Target, an acylphosphatase from Candidatus Gottesmanbacteria: MKRVRAHVFISGDVTGVGYRAWTVREATRLELKGWVRNADRNLVELVCEGAEDIVNKYIDICKNGPETSLVADIEVKWEKTGDDLAGFEIRY

Starting design, a 94-residue minibinder: SKEENEIRQELKKLTFFYLQYSMAGDKKKAKETVNKLADMIKKSKMAQEILLKQLKALLEAYEEEGTPESKEKYELIKKLRRELKKKGGLPDNQ

Here is the predicted structure of the unmutated complex.
Amino acid sequence: MKRVRAHVFISGDVTGVGYRAWTVREATRLELKGWVRNADRNLVELVCEGAEDIVNKYIDICKNGPETSLVADIEVKWEKTGDDLAGFEIRY
Amino acid sequence: SKEENEIRQELKKLTFFYLQYSMAGDKKKAKETVNKLADMIKKSKMAQEILLKQLKALLEAYEEEGTPESKEKYELIKKLRRELKKKGGLPDNQ
């Protein structure tokens, strides 16, 4: 089982339409660890850690987003895994 | 499907740009973006169906949010829908 950590930056109309809550629900359903936050106007930042195939699936889910969001771009930076994550939550 | 996801992503990207250009007062780029959206949905029934569903969801979300910015976006999405109908990309009963 290969575990990976993705540090993801999502641009678009994504900071006022329930996008973060939706990302938490999807990550929780997939049993992924991490966090999500509004990094700036029209920018969401998240970290997601888990099995490589599940993390890649999650990233694809985030690219589409809920119908109430307008994802314009997504950037992924791969990082070393750790043991500093205990669930998936919104950070402020 | 992969094709459906790529169409969905491009439609969302263009819709976001339309909002940004319109709110910035860049009428030329907003019009160019409408033309790109129209071209996509004229060439693909799948793209037309996806965009209609997306625009309906956006109108509902912006109306519910009710902030000054979401009200501006609501009106811009209504305007986009009218412009696409005029260009023959959307049915008149939408």
């Amino acid at each position: 089982m290969k575990r990976v950590r993705a540090h993801v930056f999502i641009s678009g109309d994504v900071t006022g339409v329930g996008y973060r809550a939706w990302t938490v629900r999807e990550a929780t359903r997939l049993e992924l660890k991490g966090w999500v936050r509004n990094a700036d106007r029209n920018l969401v930042e998240l970290v997601c850690e888990g099995a490589e195939d599940i993390v890649n699936k999650y990233i694809d889910i985030c690219k589409n987003g809920p119908e109430t969001s307008l994802v314009a771009d997504i950037e992924v930076k791969w990082e070393k895994t750790g043991d500093d994550l205990a669930g998936f939550e919104i950070r402020y | 499907s992969k094709e459906e996801n790529e169409i969905r992503q491009e439609l969302k990207k263009l819709t976001f740009f339309y909002l940004q250009y319109s709110m910035a007062g860049d009428k030329k780029k907003a019009k160019e973006t409408v033309n790109k959206l129209a071209d996509m949905i004229k060439k693909s029934k799948m793209a037309q169906e996806i965009l209609l569903k997306q625009l309906k969801a956006l109108l509902e979300a912006y109306e519910e949010e009710g902030t000054p910015e979401s009200k501006e976006k609501y009106e811009l999405i209504k305007k986009l829908r009218r412009e696409l109908k005029k260009k023959g990309g959307l049915p008149d009963n939408q």

The site on the target spanned helix residues D60, K63 and N64, a loop from G65 to S69, and strand residues L70 to A72. It also took in G12 and D13 on another strand and loop residues G16, V17, R41 and N42. The binder met this surface with helices 1, 3 and 4.

Nothing here was measured experimentally: all structures and binding effects were computed. Each variant was compared with the parent sequence, the best design up to that point. Replacements always refer to the binder.

## Variant 1: L19V

The L19V variant was predicted to be a weaker binder than the parent sequence. L19, on helix 1, had only grazed target D13 and L70, and valine kept no steady contact. The longer side chain may have helped close the edge of the interface.

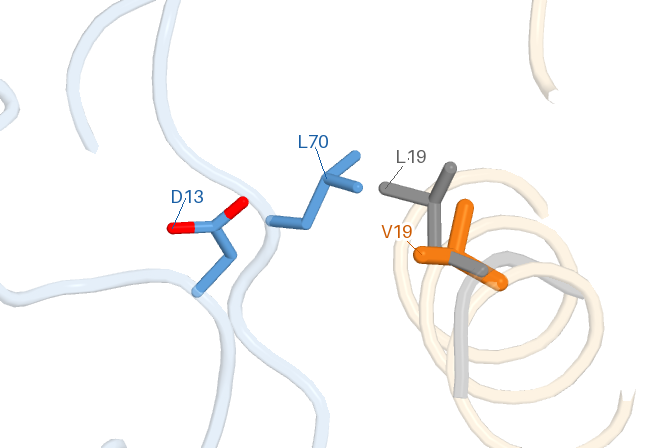
L19V near target D13 and L70, with the old side chain gray, the new one orange and target residues blue. Only one of the repeated predictions is pictured each time, with dashes for its possible hydrogen bonds; the discussion ignores those that don't recur across predictions.

## Variant 2: A57H/L58Q

A57H/L58Q greatly weakened predicted binding. On helix 3, A57 had rested against target E67, and L58 against T68 and L70. The variant could not be placed reliably on the target. Added bulk at 57 or polarity at 58 could have been responsible.

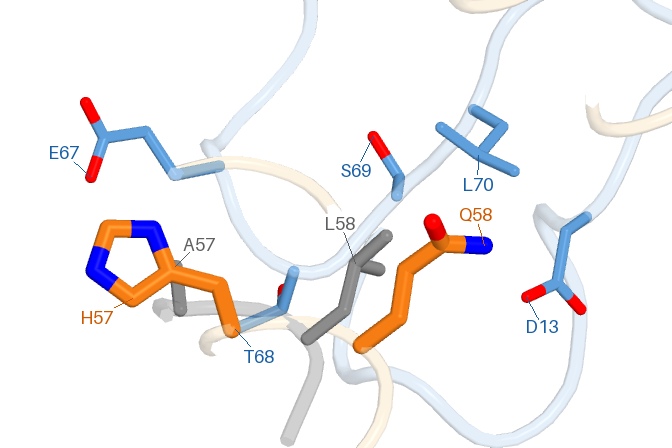
A57H/L58Q with target E67, T68 and L70.

## Variant 3: K12R/K13E

The modelled interaction of the K12R/K13E variant lost much strength against the parent sequence, and its placement was uncertain. Binder K12 had hydrogen-bonded to the target backbone at N64, G65, P66 and S69, while K13 lay against target A72. Arginine may have fitted that loop poorly, or the charge reversal at 13 may have been costly.

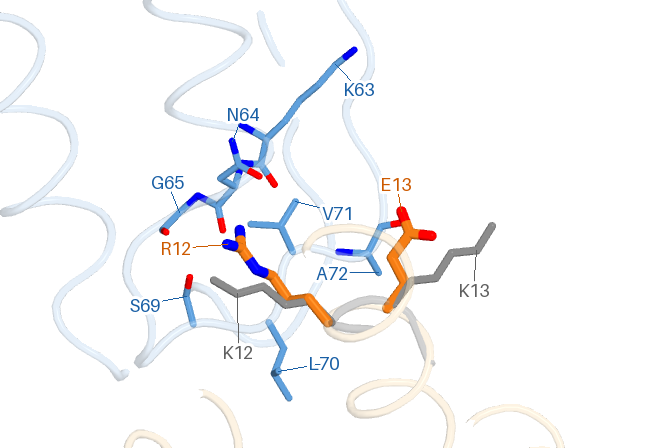
K12R/K13E laid onto the earlier pose, with target N64, G65, S69 and A72.

## Variant 4: F17L

The binder bearing F17L was expected to engage the target less tightly than the parent sequence. Neither side chain at this helix 1 position touched the target steadily, so the contacts did not explain the loss.

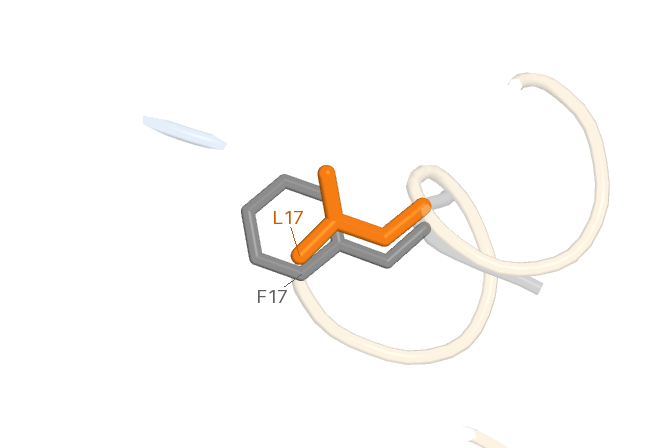
F17L, with no target residue close enough to draw.

## Variant 5: L19K

The L19K variant was a weaker predicted binder than the parent sequence. Lysine formed a salt bridge with target D13, but the pose shifted. Binder K12 gained a hydrogen bond to the target's E67 backbone, Q20 gained one to target N42, and Y62 met target G16. Meanwhile, binder N5, R8 and Q9 lost their packing against target N64 and K63, which apparently outweighed the gains.

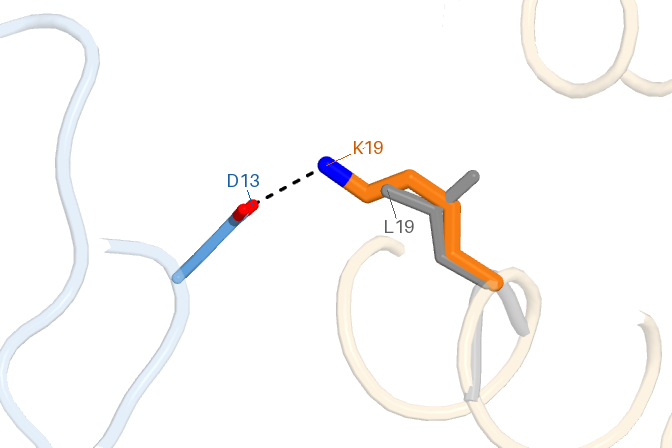
L19K and target D13, with the old binder laid onto the new pose.

## Variant 6: F16L/K53R

F16L/K53R sharply weakened computed binding and left no dependable pose. Binder F16, on helix 1, had covered target G12, D13, N42, L70 and A72, whereas K53, on helix 3, only brushed target E67. Loss of the ring seemed the likelier cause, though the pair did not isolate it.

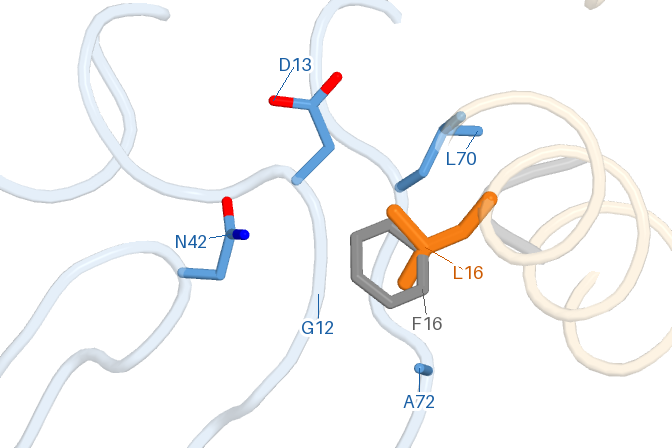
F16L with target G12, D13, N42, L70 and A72.

## Variant 7: F16V

The predicted interaction of the F16V variant fell far below that of the parent sequence. This replacement alone was enough to leave the pose unresolved. Target G12 and A72 offer little side-chain bulk, and a broad ring could probably cover them in a way that short, branched valine could not.

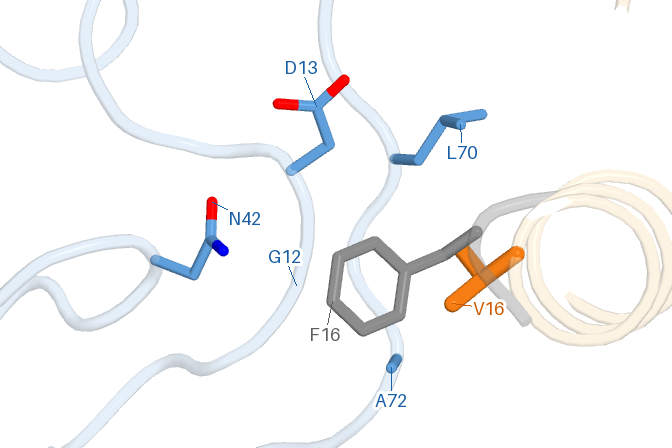
F16V with target G12, D13, N42, L70 and A72.

## Variant 8: R8M/K13R

The binder bearing R8M/K13R was predicted to engage the target more tightly, and it became the parent sequence. Both helix 1 positions kept their partners, 8 against target N64 and 13 against target A72. Methionine removed a positive charge from the vicinity of target K63, and arginine offered a broader tip than lysine. Either might have helped, but the unchanged contacts did not show which.

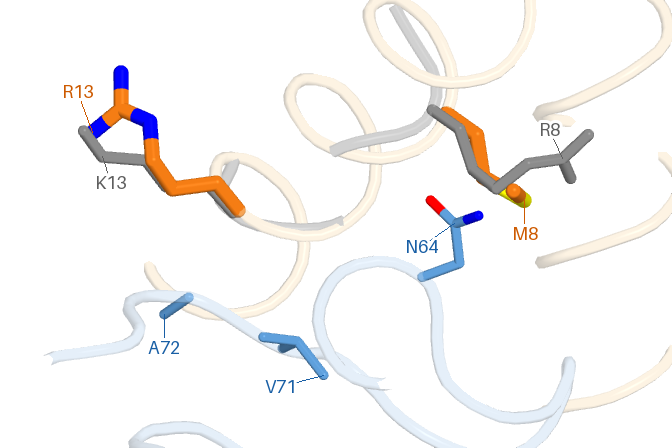
R8M/K13R with target N64, V71 and A72.

## Variant 9: R13M

The R13M variant was computed to be a far weaker binder than the parent sequence. Methionine still lay against target A72, so the contacts did not account for the drop. The position may have needed a positive charge, as both lysine and arginine had supplied.

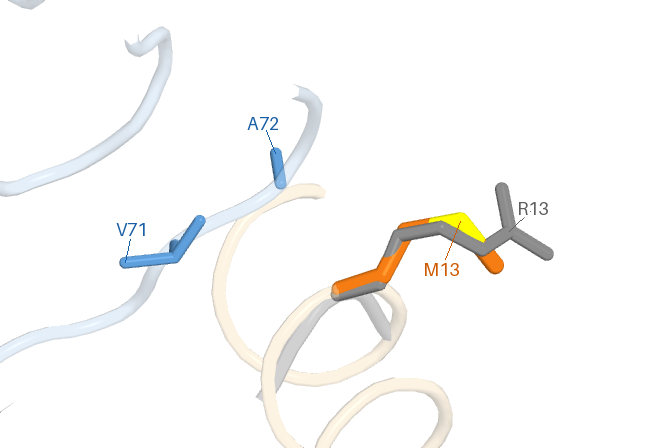
R13M beside target V71 and A72.

## Variant 10: Q9Y

Q9Y weakened predicted binding. Binder Q9, on helix 1, had leaned on target K63 and hydrogen-bonded to N64. Tyrosine kept the K63 contact, reached target V71 and A72, and hydrogen-bonded to the A72 backbone, while its bond to N64 involved backbone. The wider reach brought no benefit, perhaps because the ring suited this polar spot poorly.

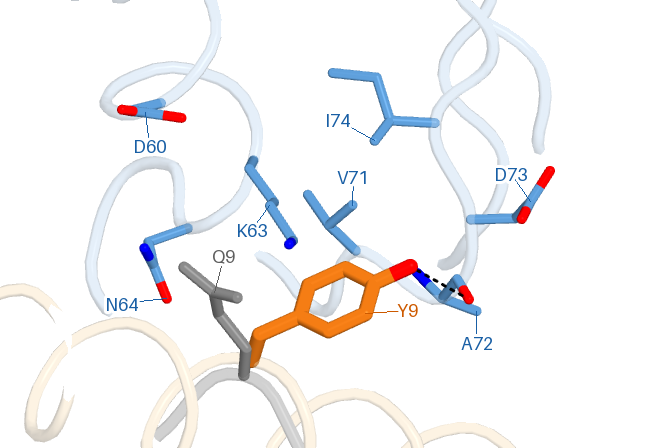
Q9Y with target K63, N64, V71 and A72.

## Variant 11: F16M/A61N

The modelled interaction of the F16M/A61N variant was much weaker than that of the parent sequence, with no trustworthy pose. Flexible methionine replaced the ring over target G12 and A72, and asparagine enlarged a helix 3 residue that had sat against target T68. Either could have spoiled the fit.

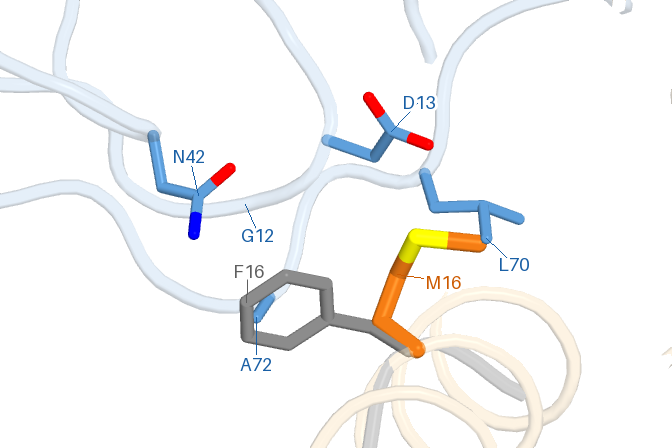
F16M laid onto the earlier pose, with target G12, D13, N42, L70 and A72.

## Variant 12: L58K/E69P

The binder bearing L58K/E69P was expected to engage the target far less tightly, and its position on the target was unclear. Lysine put a charge where leucine had met target T68 and L70. Proline removed the acid that had paired with target R41 and may also have distorted helix 4. These effects could not be separated.

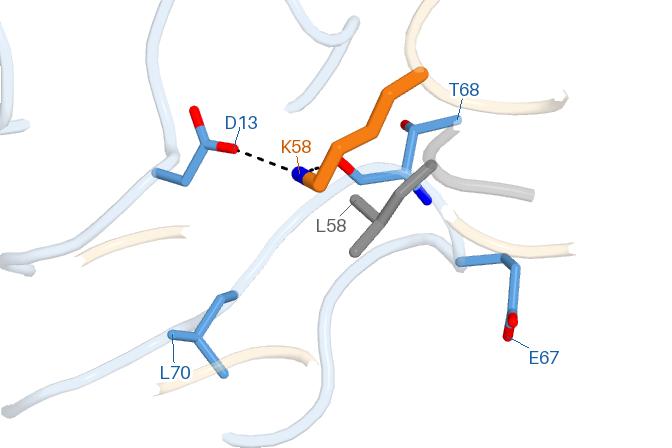
L58K with target D13, E67, T68 and L70.

## Variant 13: Q9R

The Q9R variant was a stronger predicted binder and became the parent sequence. Arginine kept glutamine's contact with target K63 and its hydrogen bond to N64. It added a salt bridge to target D60 and a hydrogen bond to that residue's backbone, which evidently outweighed the like charge of nearby K63.

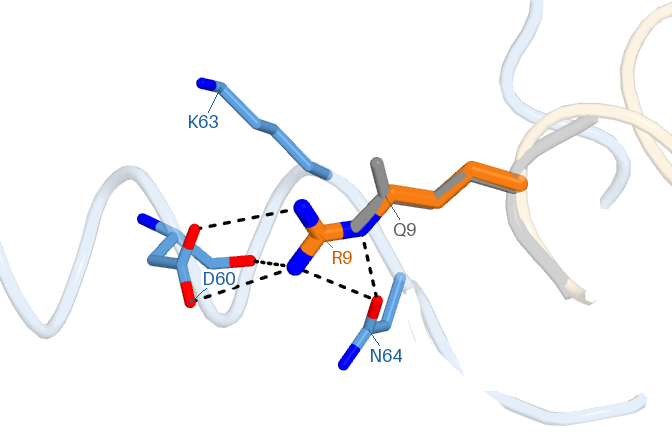
Q9R with target D60, K63 and N64.

## Variant 14: R9Q/F16Y

R9Q/F16Y weakened computed binding. Returning to glutamine gave up the bonds to target D60. Tyrosine kept the ring's contacts with target G12, D13, L70 and A72 but lost N42. The reversion alone could have explained the decline, leaving tyrosine's own effect unknown.

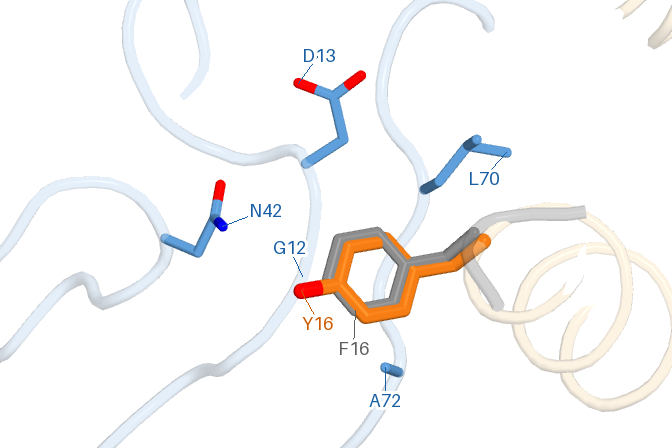
F16Y with target G12, D13, N42, L70 and A72.

## Variant 15: R9K

The predicted interaction of the R9K variant lost a great deal of strength against the parent sequence. Lysine stayed against target K63 but bonded to neither D60 nor N64. It seemed to bear the repulsion without the compensation provided by arginine's longer, forked side chain.

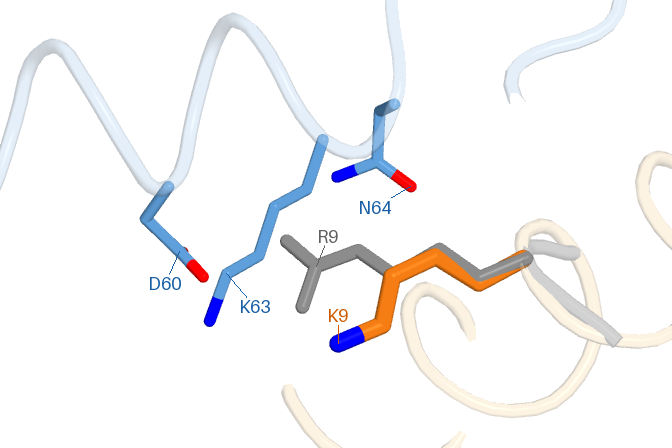
R9K with target D60, K63 and N64.

## Variant 16: L58V/E65H

The binder bearing L58V/E65H was modelled as engaging the target more tightly, and it became the parent sequence. On helix 3, valine kept leucine's contacts with target T68 and L70, and histidine, like glutamate, only skimmed target G16. Binder F16 lost touch with target L70. The contacts did not explain the gain, and neither replacement could be credited alone.

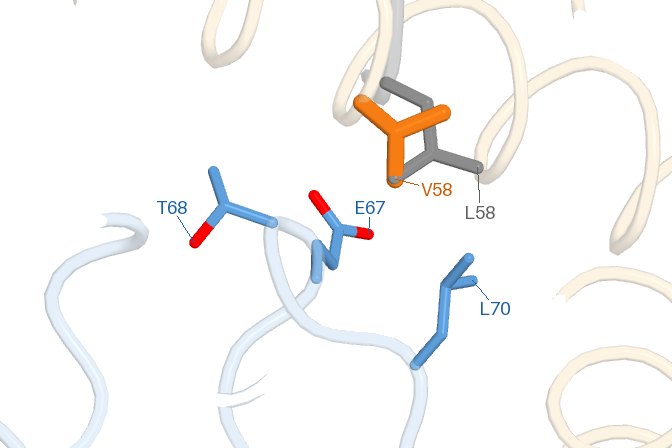
L58V with target E67, T68 and L70.

## Variant 17: R9A

The R9A variant was predicted to be a weaker binder than the parent sequence. Alanine lost target D60 and K63, leaving a backbone hydrogen bond with N64, to which binder N5 also gained one. The penalty was milder than lysine's had been on the previous parent sequence, possibly because alanine placed no charge beside K63.

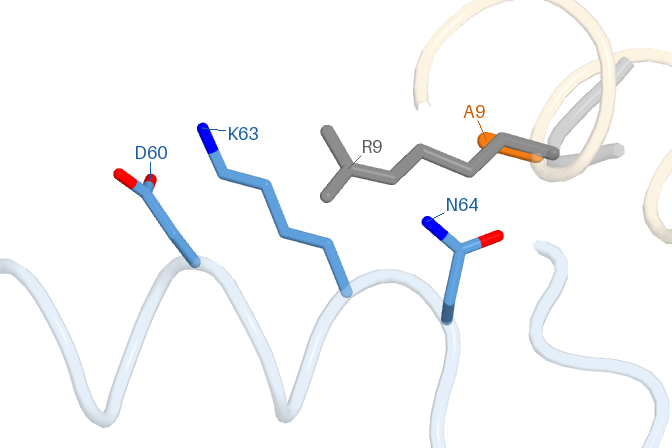
R9A with target D60, K63 and N64.

## Variant 18: K12F/A61R

K12F/A61R greatly weakened predicted binding. Phenylalanine touched only target L70 and could not replace lysine's hydrogen bonds to the backbone of N64, P66 and S69. Arginine at 61 formed a salt bridge with target D13, lay against V17 and T68, and hydrogen-bonded to the T68 backbone. Losing the lysine was a plausible cause, although crowding by arginine was not excluded.

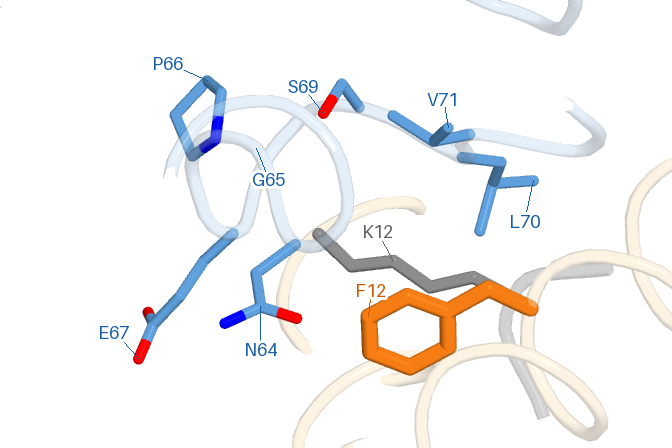
K12F with target N64, P66, S69 and L70.

## The final design

The best design overall was variant 16, which carried R8M/Q9R/K13R/L58V/E65H. Its predicted binding was far stronger than the starting design's, and its interface was modelled with confidence.

Final sequence: SKEENEIMRELKRLTFFYLQYSMAGDKKKAKETVNKLADMIKKSKMAQEILLKQLKAVLEAYEEHGTPESKEKYELIKKLRRELKKKGGLPDNQ

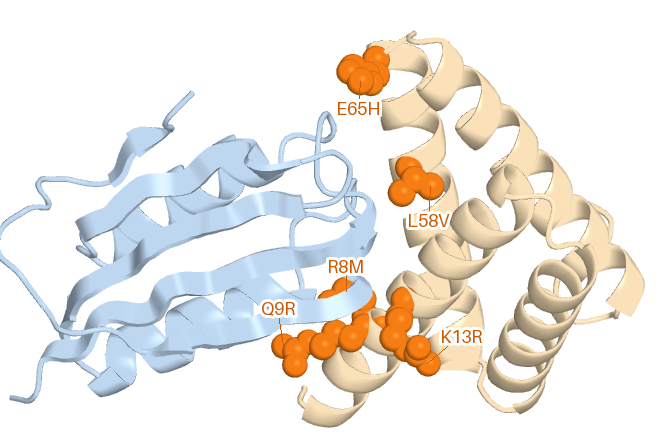
The final complex, with the target pale blue, the binder pale orange and side chains that differ from the start as orange spheres.

## What the predictions favored

On binder helix 1, the predictions favored phenylalanine at 16 over target G12, D13, N42 and A72, and arginine at 9 to reach target D60 and N64. Position 13, against target A72, did best with a positive side chain. Lysine at 12 bonded to the backbone of the target's N64 to S69 stretch, though it was only ever replaced in pairs. M8 and T15 completed this face against target N64 and L70.

On helix 3, the favored design had small or nonpolar side chains against the target's E67 to L70 stretch: A57, V58 and A61. Binder Q54 also met target L70. Around them, binder Y62 and K73 bonded to target D13, and binder E69 paired with target R41, although none of these was tested alone.

The predictions argued against nonaromatic residues at 16, lysine at 9, methionine at 13, and the replacements tried at F17 and L19, despite their minimal contact. Larger or polar residues at 57, 58 and 61 were also suspect, on evidence from paired replacements only. New contacts were not enough in themselves: both variants that added a salt bridge to target D13 lost bonds or packing elsewhere and were predicted to bind more weakly.